# Substitutions in an antibody Fv against an acyl carrier protein

Our target is an acyl carrier protein from Algoriphagus: MDDTVQTTKEKILETIIGILKKQKRFKDFEITGKTHLDRDLKMNAVEIAKFARGMEVSFGIQITSNTMVFLRDMESLVFYIDTQIFKKITQV

We start from this Fv, numbered sequentially along each chain: VH: EVQLVESGGGLIQPGGSLRLSCSASEFTLSKYGTTWVRQAPGKGLEWVSIILVDGGTHYADSVKGRFSISRDDSRNTLYLQMNSLRAEDTAVYYCARLQPLENENIFSVVPGIWGQGTMVTVSS VL: QSALTQPPSASGSPGQSVTISCTGTRSDGVEYSHVSWYQQHPGKAPKLIISEDSKRLSGVPARFSGSKSGNRASLTVSGLQTEDEADYYCSSRLFFTSRYVFGTGTKVTVL

The predicted pose of the binder on its target:
């Protein structure tokens, strides 16, 4: 059993991969931080909306439709989630 | 112009206490996160403390338990209460406002507007 | 005590390029958000020049550029001018915290 401590980035990545894999099409995909939503997963608008909603609920943030258009990969989403959580407590 | 002005620095003996003030002009301090950053003579920048819009506070390990950040909304002023001062606390203390930056749907928040600093010297 | 390591100094002649690295440790569990860069002239407050790894702030000359790859960020000053002689600091927020860290600092000398 590997008892290496997971970094916070790895934990968040695991969480969003889990959210994505709630959609049947992605359940058996091998997904990493470098996996692209369009190039690799070929996600359609409905799949993107479900994924975004899952992340919004899980992290208590808002994700705009334009944001999902500009984000390329899972790693970029992890950074975005961190930033949006921090945004909530740093300005009115 | 948007401005921060620190005051309250001076010479103090080890074990003493000192309160720094940071007055904000042309913006409402409580609408932004604000932070203290210090710089020992000839040394680099060291983050000290932050107060967030929800009132939450966080501290560097080197000052936790000794320093307290606070804000007085009626005076539009940020404070740093420094207790149990040590020689290694000798530094110029800057206050800075967190600046939200949004660029092509990427959001970041960084210390963007800085005061000119106030010098604290802790010496026997 | 800084977790963001920079070279202590860098130098170049006017018109040359200088690149400053900023390297975070990966094995100690310390994780960083996007990198910002600050310029500090003697006796002055730091000035934010780059945010979000590579985005110049308004009014910052185009000769300043930033990049990031893996745990290493870089600031490049091309077309070096005498007024670029200053101390430069990288900074980042610890991932999923409200804590900031500054790099160890680099003194840039224009020869």
């Amino acid at each position: 059993m590997d008892d290496t401590v997971q970094t916070t980035k790895e934990k968040i990545l695991e969480t969003i991969i889990g959210i994505l894999k709630k959609q049947k099409r992605f359940k058996d995909f091998e997904i990493t931080g470098k996996t692209h939503l369009d190039r690799d997963l070929k996600m359609n608008a409905v799949e993107i909306a479900k994924f975004a909603r899952g992340m919004e609920v899980s992290f208590g943030i808002q994700i705009t439709s334009n944001t999902m258009v500009f984000l390329r990969d899972m790693e970029s989403l992890v950074f975005y989630i961190d930033t949006q959580i921090f945004k909530k407590i740093t300005q009115v | 112009e948007v401005q921060l002005v620190e005051s309250g620095g001076g010479l103090i003996q080890p074990g003493g206490s000192l309160r720094l003030s940071c007055s904000a002009s042309e913006f409402t301090l409580s609408k932004y996160g604000t932070t203290w950053v210090r710089q020992a003579p000839g040394k680099g920048l060291e983050w000290v403390s932050i107060i967030l819009v929800d009132g939450g506070t966080h501290y560097a390990d080197s000052v936790k338990g000794r320093f307290s950040i606070s804000r007085d909304d009626s005076r539009n002023t940020l404070y740093l209460q420094m207790n149990s001062l040590r020689a290694e606390d000798t530094a110029v203390y800057y206050c800075a406002r967190l600046q939200p930056l949004e660029n092509e749907n990427i959001f970041s928040v960084v210390p963007g507007i800085w005061g000119q600093g106030t010098m604290v010297t802790v010496s026997s | 005590q800084s977790a963001l390591t920079q070279p202590p100094s860098a130098s170049g002649s006017p018109g040359q390029s200088v690149t400053i690295s900023c390297t975070g440790t990966r094995s100690d569990g310390v994780e960083y958000s996007h990198v910002s860069w600050y310029q500090q002239h003697p006796g002055k407050a730091p000035k934010l020049i780059i945010s979000e790894d590579s985005k110049r702030l308004s009014g910052v000359p185009a000769r300043f550029s930033g990049s990031k790859s893996g745990n290493r960020a870089s600031l490049t000053v091309s077309g070096l001018q005498t007024e670029d002689e200053a101390d430069y600091y990288c900074s980042s927020r610890l991932f999923f915290t409200s804590r900031y860290v500054f790099g160890t600092g680099t003194k840039v000398t224009v020869l």

Every structure and outcome you will meet here is a computed prediction, not a measurement.

## VL Phe96 to Met

We begin with VL Phe96 to Met, and computed binding goes up. In CDR-L3, the phenylalanine lies against target Thr8, Ile12, Asp82 and Ile85. Methionine keeps most of that packing and the backbone hydrogen bond to Asp82, so perhaps a flexible chain fits this helical surface more comfortably than a ring. This variant becomes the running best.

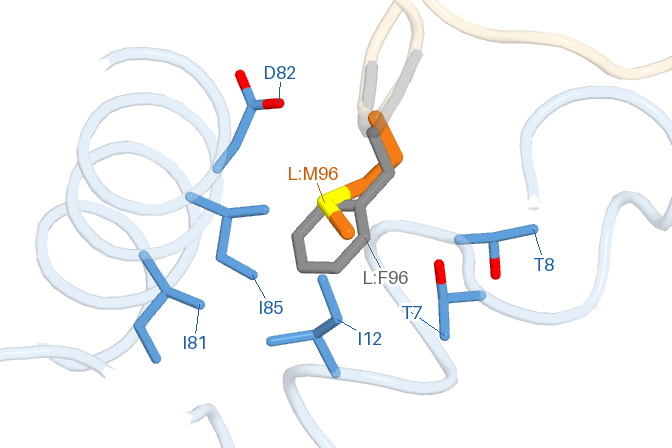
VL Phe96 to Met, with the old side chain in gray, the new in orange, and target residues including Ile12, Asp82 and Ile85 in blue. These views use one predicted model apiece and draw its polar contacts as dashes; the text goes by what most predictions agree on, which may be fewer bonds.

## VL Arg93 to Lys

In the same loop, VL Arg93 to Lys ranks far lower. Arginine forms a salt bridge with target Asp82 and rests against Phe86, whereas the lysine variant cannot be placed reliably on the target. The charge is the same, so arginine's reach and flat guanidinium group probably matter.

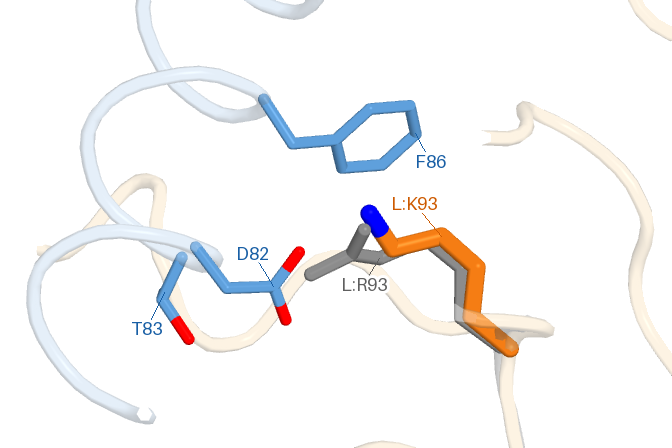
VL Arg93 to Lys, overlaid on the earlier pose beside target Asp82, Thr83 and Phe86.

## VL Glu31 to Ile

Moving to CDR-L1, VL Glu31 to Ile is predicted to be very harmful. Glutamate touches target Lys9 and hydrogen bonds to its backbone. An isoleucine side chain cannot make that bond, which may be why no dependable complex emerges.

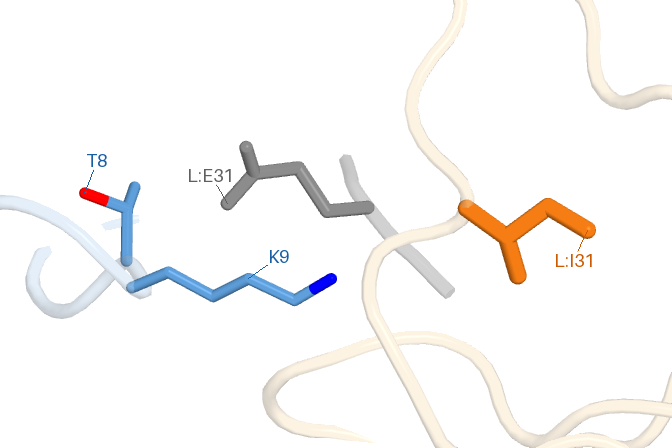
VL Glu31 to Ile, overlaid on the earlier pose beside target Thr8 and Lys9.

## VH Ser30 to Trp and VH Val53 to Thr

Now take VH Ser30 to Trp with VH Val53 to Thr: the pair is favored by the calculation. In CDR-H1, tryptophan lies against the target's terminal Val92, which serine only grazes. In CDR-H2, threonine keeps valine's contacts along target Ile89 to Val92, and its hydroxyl adds a hydrogen bond to the Ile89 backbone. Nearby, VH Leu52 gains contact with target Phe86, and VH Asp54 with target Ile89. We cannot divide the credit, and both substitutions join the running best.

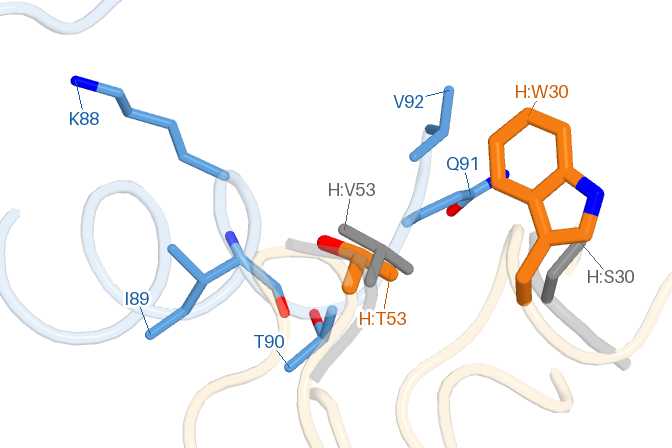
VH Ser30 to Trp and VH Val53 to Thr, along target Lys88 to Val92.

## VL Phe95 to Leu

With VL Phe95 to Leu, computed binding goes down sharply. This CDR-L3 ring spans target Thr8, Lys9, Ile12, Val78 and Asp82, while leucine reaches only Lys9, Phe79 and Asp82. Hydrogen bonds from CDR-L1 to target Lys9 and Asp82 also disappear, suggesting that the ring helps seat the neighboring loop.

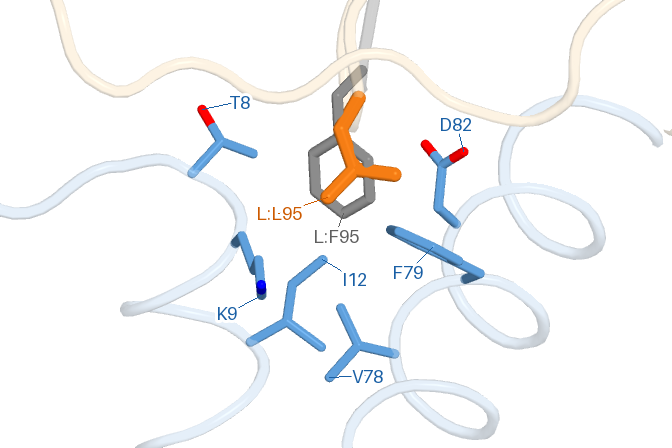
VL Phe95 to Leu, among target Thr8, Lys9, Ile12, Val78, Phe79 and Asp82.

## VL Phe95 to Tyr and VL Met96 to Phe

The variant combining VL Phe95 to Tyr and VL Met96 to Phe is expected to be a much weaker binder. Both old side chains contact target Thr8, Ile12 and Asp82, and with the new ones the binding arrangement is uncertain. Tyrosine's hydroxyl may be hard to accommodate, but we are also undoing an earlier gain, so the cause is not isolated.

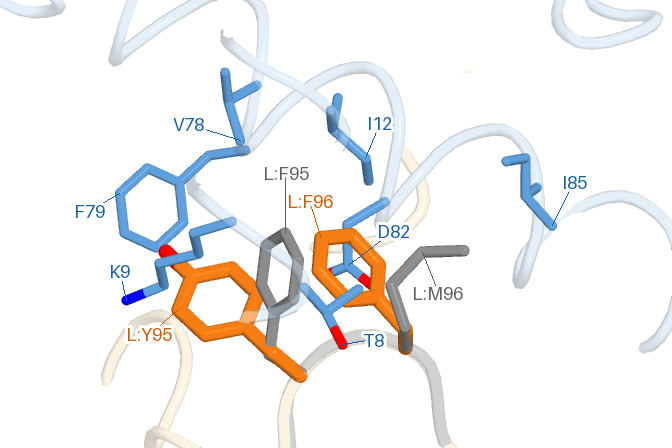
VL Phe95 to Tyr and VL Met96 to Phe, overlaid on the earlier pose near target Ile12, Val78, Asp82 and Ile85.

## VH Phe107 to Ser

Over in CDR-H3, VH Phe107 to Ser ranks lower. Either side chain only brushes target Thr83 and Gln84, with serine also grazing Lys87, so local contacts explain little. The effect may be indirect, since VL Glu31 and VL Tyr32 lose their hydrogen bonds to target Lys9.

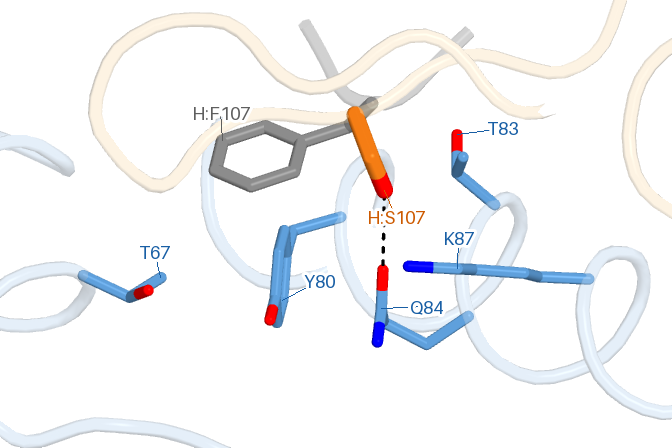
VH Phe107 to Ser, near target Tyr80, Thr83, Gln84 and Lys87.

## VH Phe107 to Tyr

At the same position, VH Phe107 to Tyr is predicted to be harmless, ranking about level. Tyrosine settles against target Tyr80 and Thr83, but the closer contact brings no clear benefit. Set beside serine, this suggests that either ring will serve. The running best keeps phenylalanine.

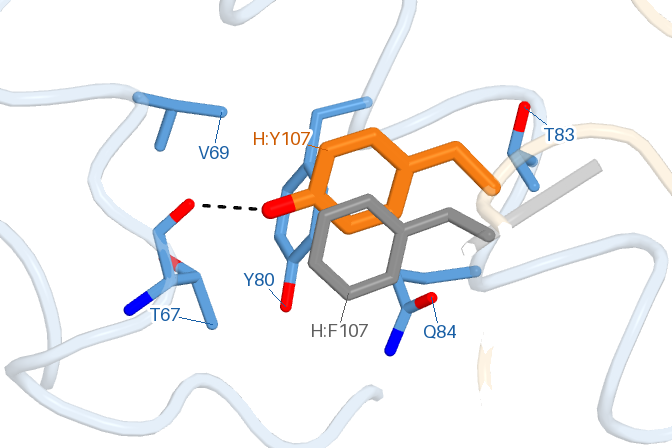
VH Phe107 to Tyr, near target Tyr80, Thr83 and Gln84.

## VH Gly33 to Asn and VH Val109 to Phe

Together, VH Gly33 to Asn and VH Val109 to Phe are strongly disfavored by the calculation. In CDR-H1, asparagine touches target Thr90 but loses glycine's backbone hydrogen bond to it. In CDR-H3, phenylalanine keeps target Phe86 and Lys87 but trades Thr90 for Thr83. Despite some new contacts elsewhere, backbone pairing with target Ile89 and Val92 is lost too. Added bulk at either site may displace the target's tail.

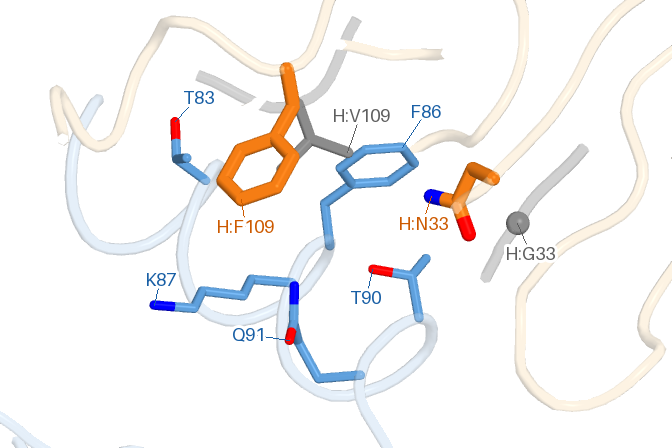
VH Gly33 to Asn and VH Val109 to Phe, near target Thr83, Phe86, Lys87 and Thr90.

## VL Tyr32 to His

Back in CDR-L1, VL Tyr32 to His sends computed binding far down. Tyrosine hydrogen bonds through its backbone to target Lys9, and the histidine variant has no trustworthy placement. Histidine could offer the same backbone, so that contact does not explain the loss.

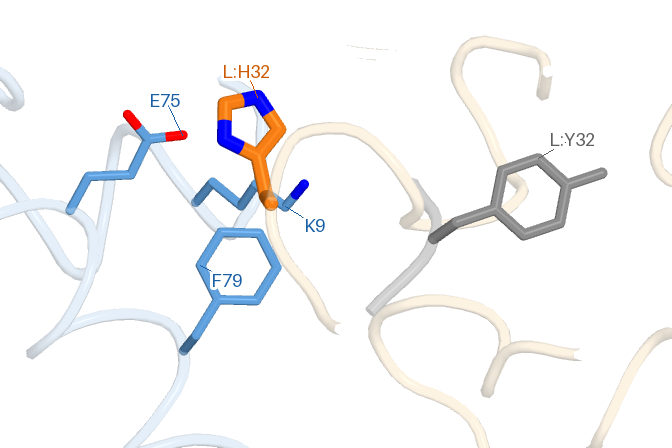
VL Tyr32 to His, overlaid on the earlier pose beside target Lys9, Glu75 and Phe79.

## VL Tyr32 to Asp and VL Arg93 to Lys

Next, VL Tyr32 to Asp with VL Arg93 to Lys ranks far lower. The old residues bond to target Lys9 and Asp82, respectively, but the new complex is too uncertain to interpret. Lysine alone is already strongly disfavored, so we learn little about aspartate.

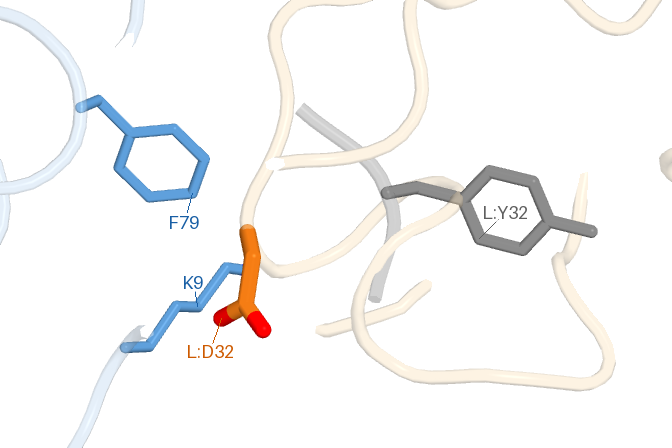
VL Tyr32 to Asp, overlaid on the earlier pose beside target Lys9 and Phe79.

## VL Ser98 to His

With VL Ser98 to His in CDR-L3, the Fv is expected to be a weaker binder. Serine skims target Phe86 and Ile89, while histidine sits against Phe86. The contacts give no clear reason for the drop, and they remind us that closer packing need not help.

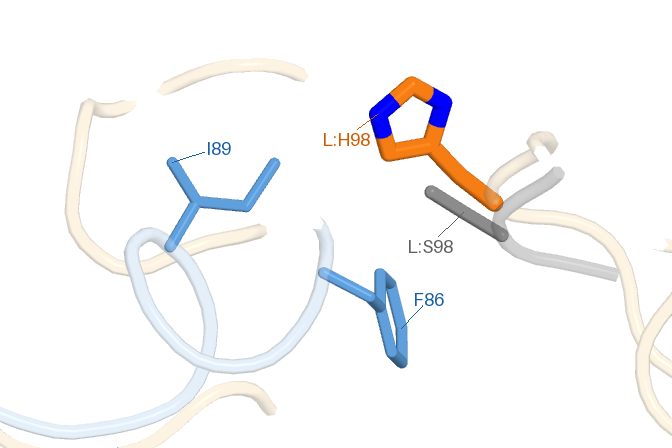
VL Ser98 to His, beside target Phe86 and Ile89.

## VH Ile50 to Leu and VH Ser108 to Thr

Pairing VH Ile50 to Leu with VH Ser108 to Thr is predicted to be very harmful. In CDR-H2, leucine loses isoleucine's faint contact with target Phe86, while in CDR-H3, threonine grazes target Thr83 just as serine does. VH Asp54 also comes away from target Ile89. These modest changes do not account for so large a fall.

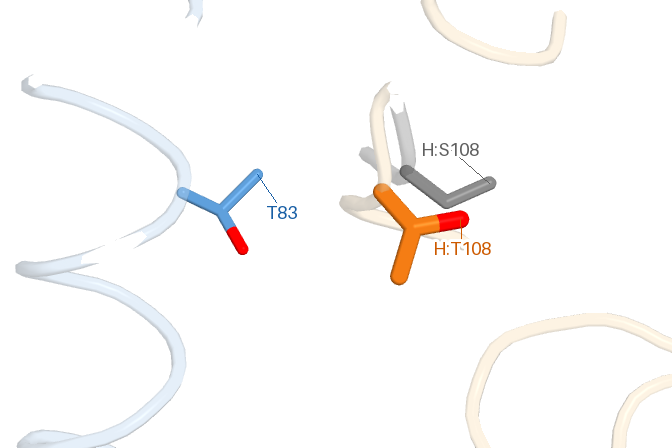
VH Ser108 to Thr, beside target Thr83.

## VH Phe107 to Glu and VL Glu31 to Trp

For VH Phe107 to Glu with VL Glu31 to Trp, computed binding goes down steeply, leaving no convincing complex. One substitution swaps a ring for a charge near target Thr83 and Gln84. The other removes the carboxylate that bonds to the target's Lys9 backbone. Either could contribute.

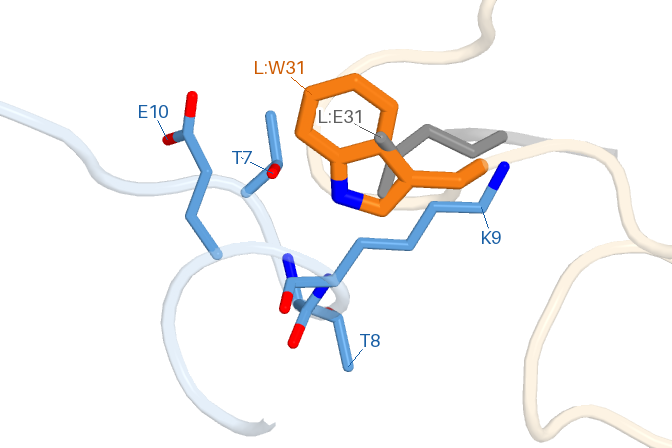
VL Glu31 to Trp, overlaid on the earlier pose beside target Thr7 to Glu10.

## VH Pro100 to Val

In CDR-H3, VH Pro100 to Val ranks higher. In the running best, proline makes no consistent contact with the target. Valine meets target Lys87 and Gln91, and VH Glu102 gains a salt bridge to that lysine. Removing proline's backbone constraint may let the loop settle closer, and we keep this substitution.

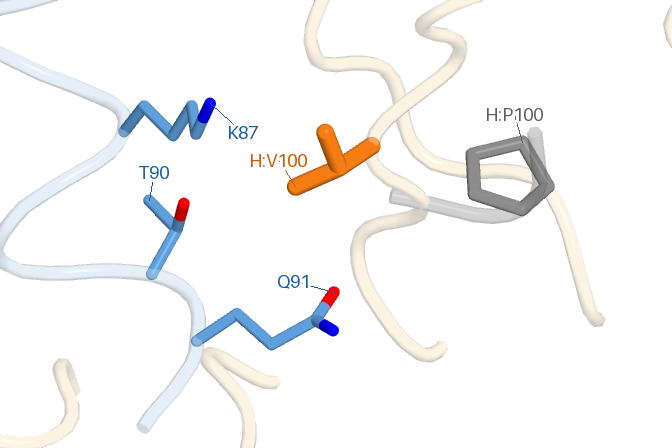
VH Pro100 to Val, with the old binder overlaid on the new pose near target Lys87, Thr90 and Gln91.

## VH Trp30, Thr53 and Val100 with VL Met96

The best design overall carries VH Ser30 to Trp, VH Val53 to Thr, VH Pro100 to Val and VL Phe96 to Met. Its interface is confidently modelled, and it is expected to be a much stronger binder than the starting Fv.

Here is its sequence: VH: EVQLVESGGGLIQPGGSLRLSCSASEFTLWKYGTTWVRQAPGKGLEWVSIILTDGGTHYADSVKGRFSISRDDSRNTLYLQMNSLRAEDTAVYYCARLQVLENENIFSVVPGIWGQGTMVTVSS VL: QSALTQPPSASGSPGQSVTISCTGTRSDGVEYSHVSWYQQHPGKAPKLIISEDSKRLSGVPARFSGSKSGNRASLTVSGLQTEDEADYYCSSRLFMTSRYVFGTGTKVTVL

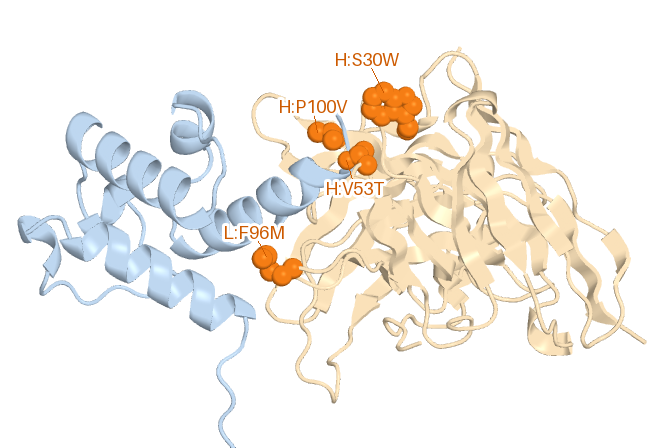
The final complex, with the target in pale blue, the binder in pale orange and the substituted side chains as orange spheres.

So what does this target want? Along its helices, the predictions favor glutamate at VL 31 for the backbone around target Lys9, arginine at VL 93 for target Asp82, and tyrosine at VL 32. Around target Ile12, they prefer phenylalanine at VL 95 beside a flexible methionine at VL 96.

Toward the target's tail, they favor backbone pairing through VH 31, 33 and 53, with VH Trp30 and Thr53 together adding packing and a hydrogen bond. In CDR-H3, they prefer valine at VH 100, next to target Lys87, and an aromatic ring at VH 107.

They argue against enlarging VH 33 and 109 together, or putting histidine at VL 98. Even conservative swaps can be costly in these predictions, as with lysine at VL 93 or the pairing of VH Leu50 and Thr108.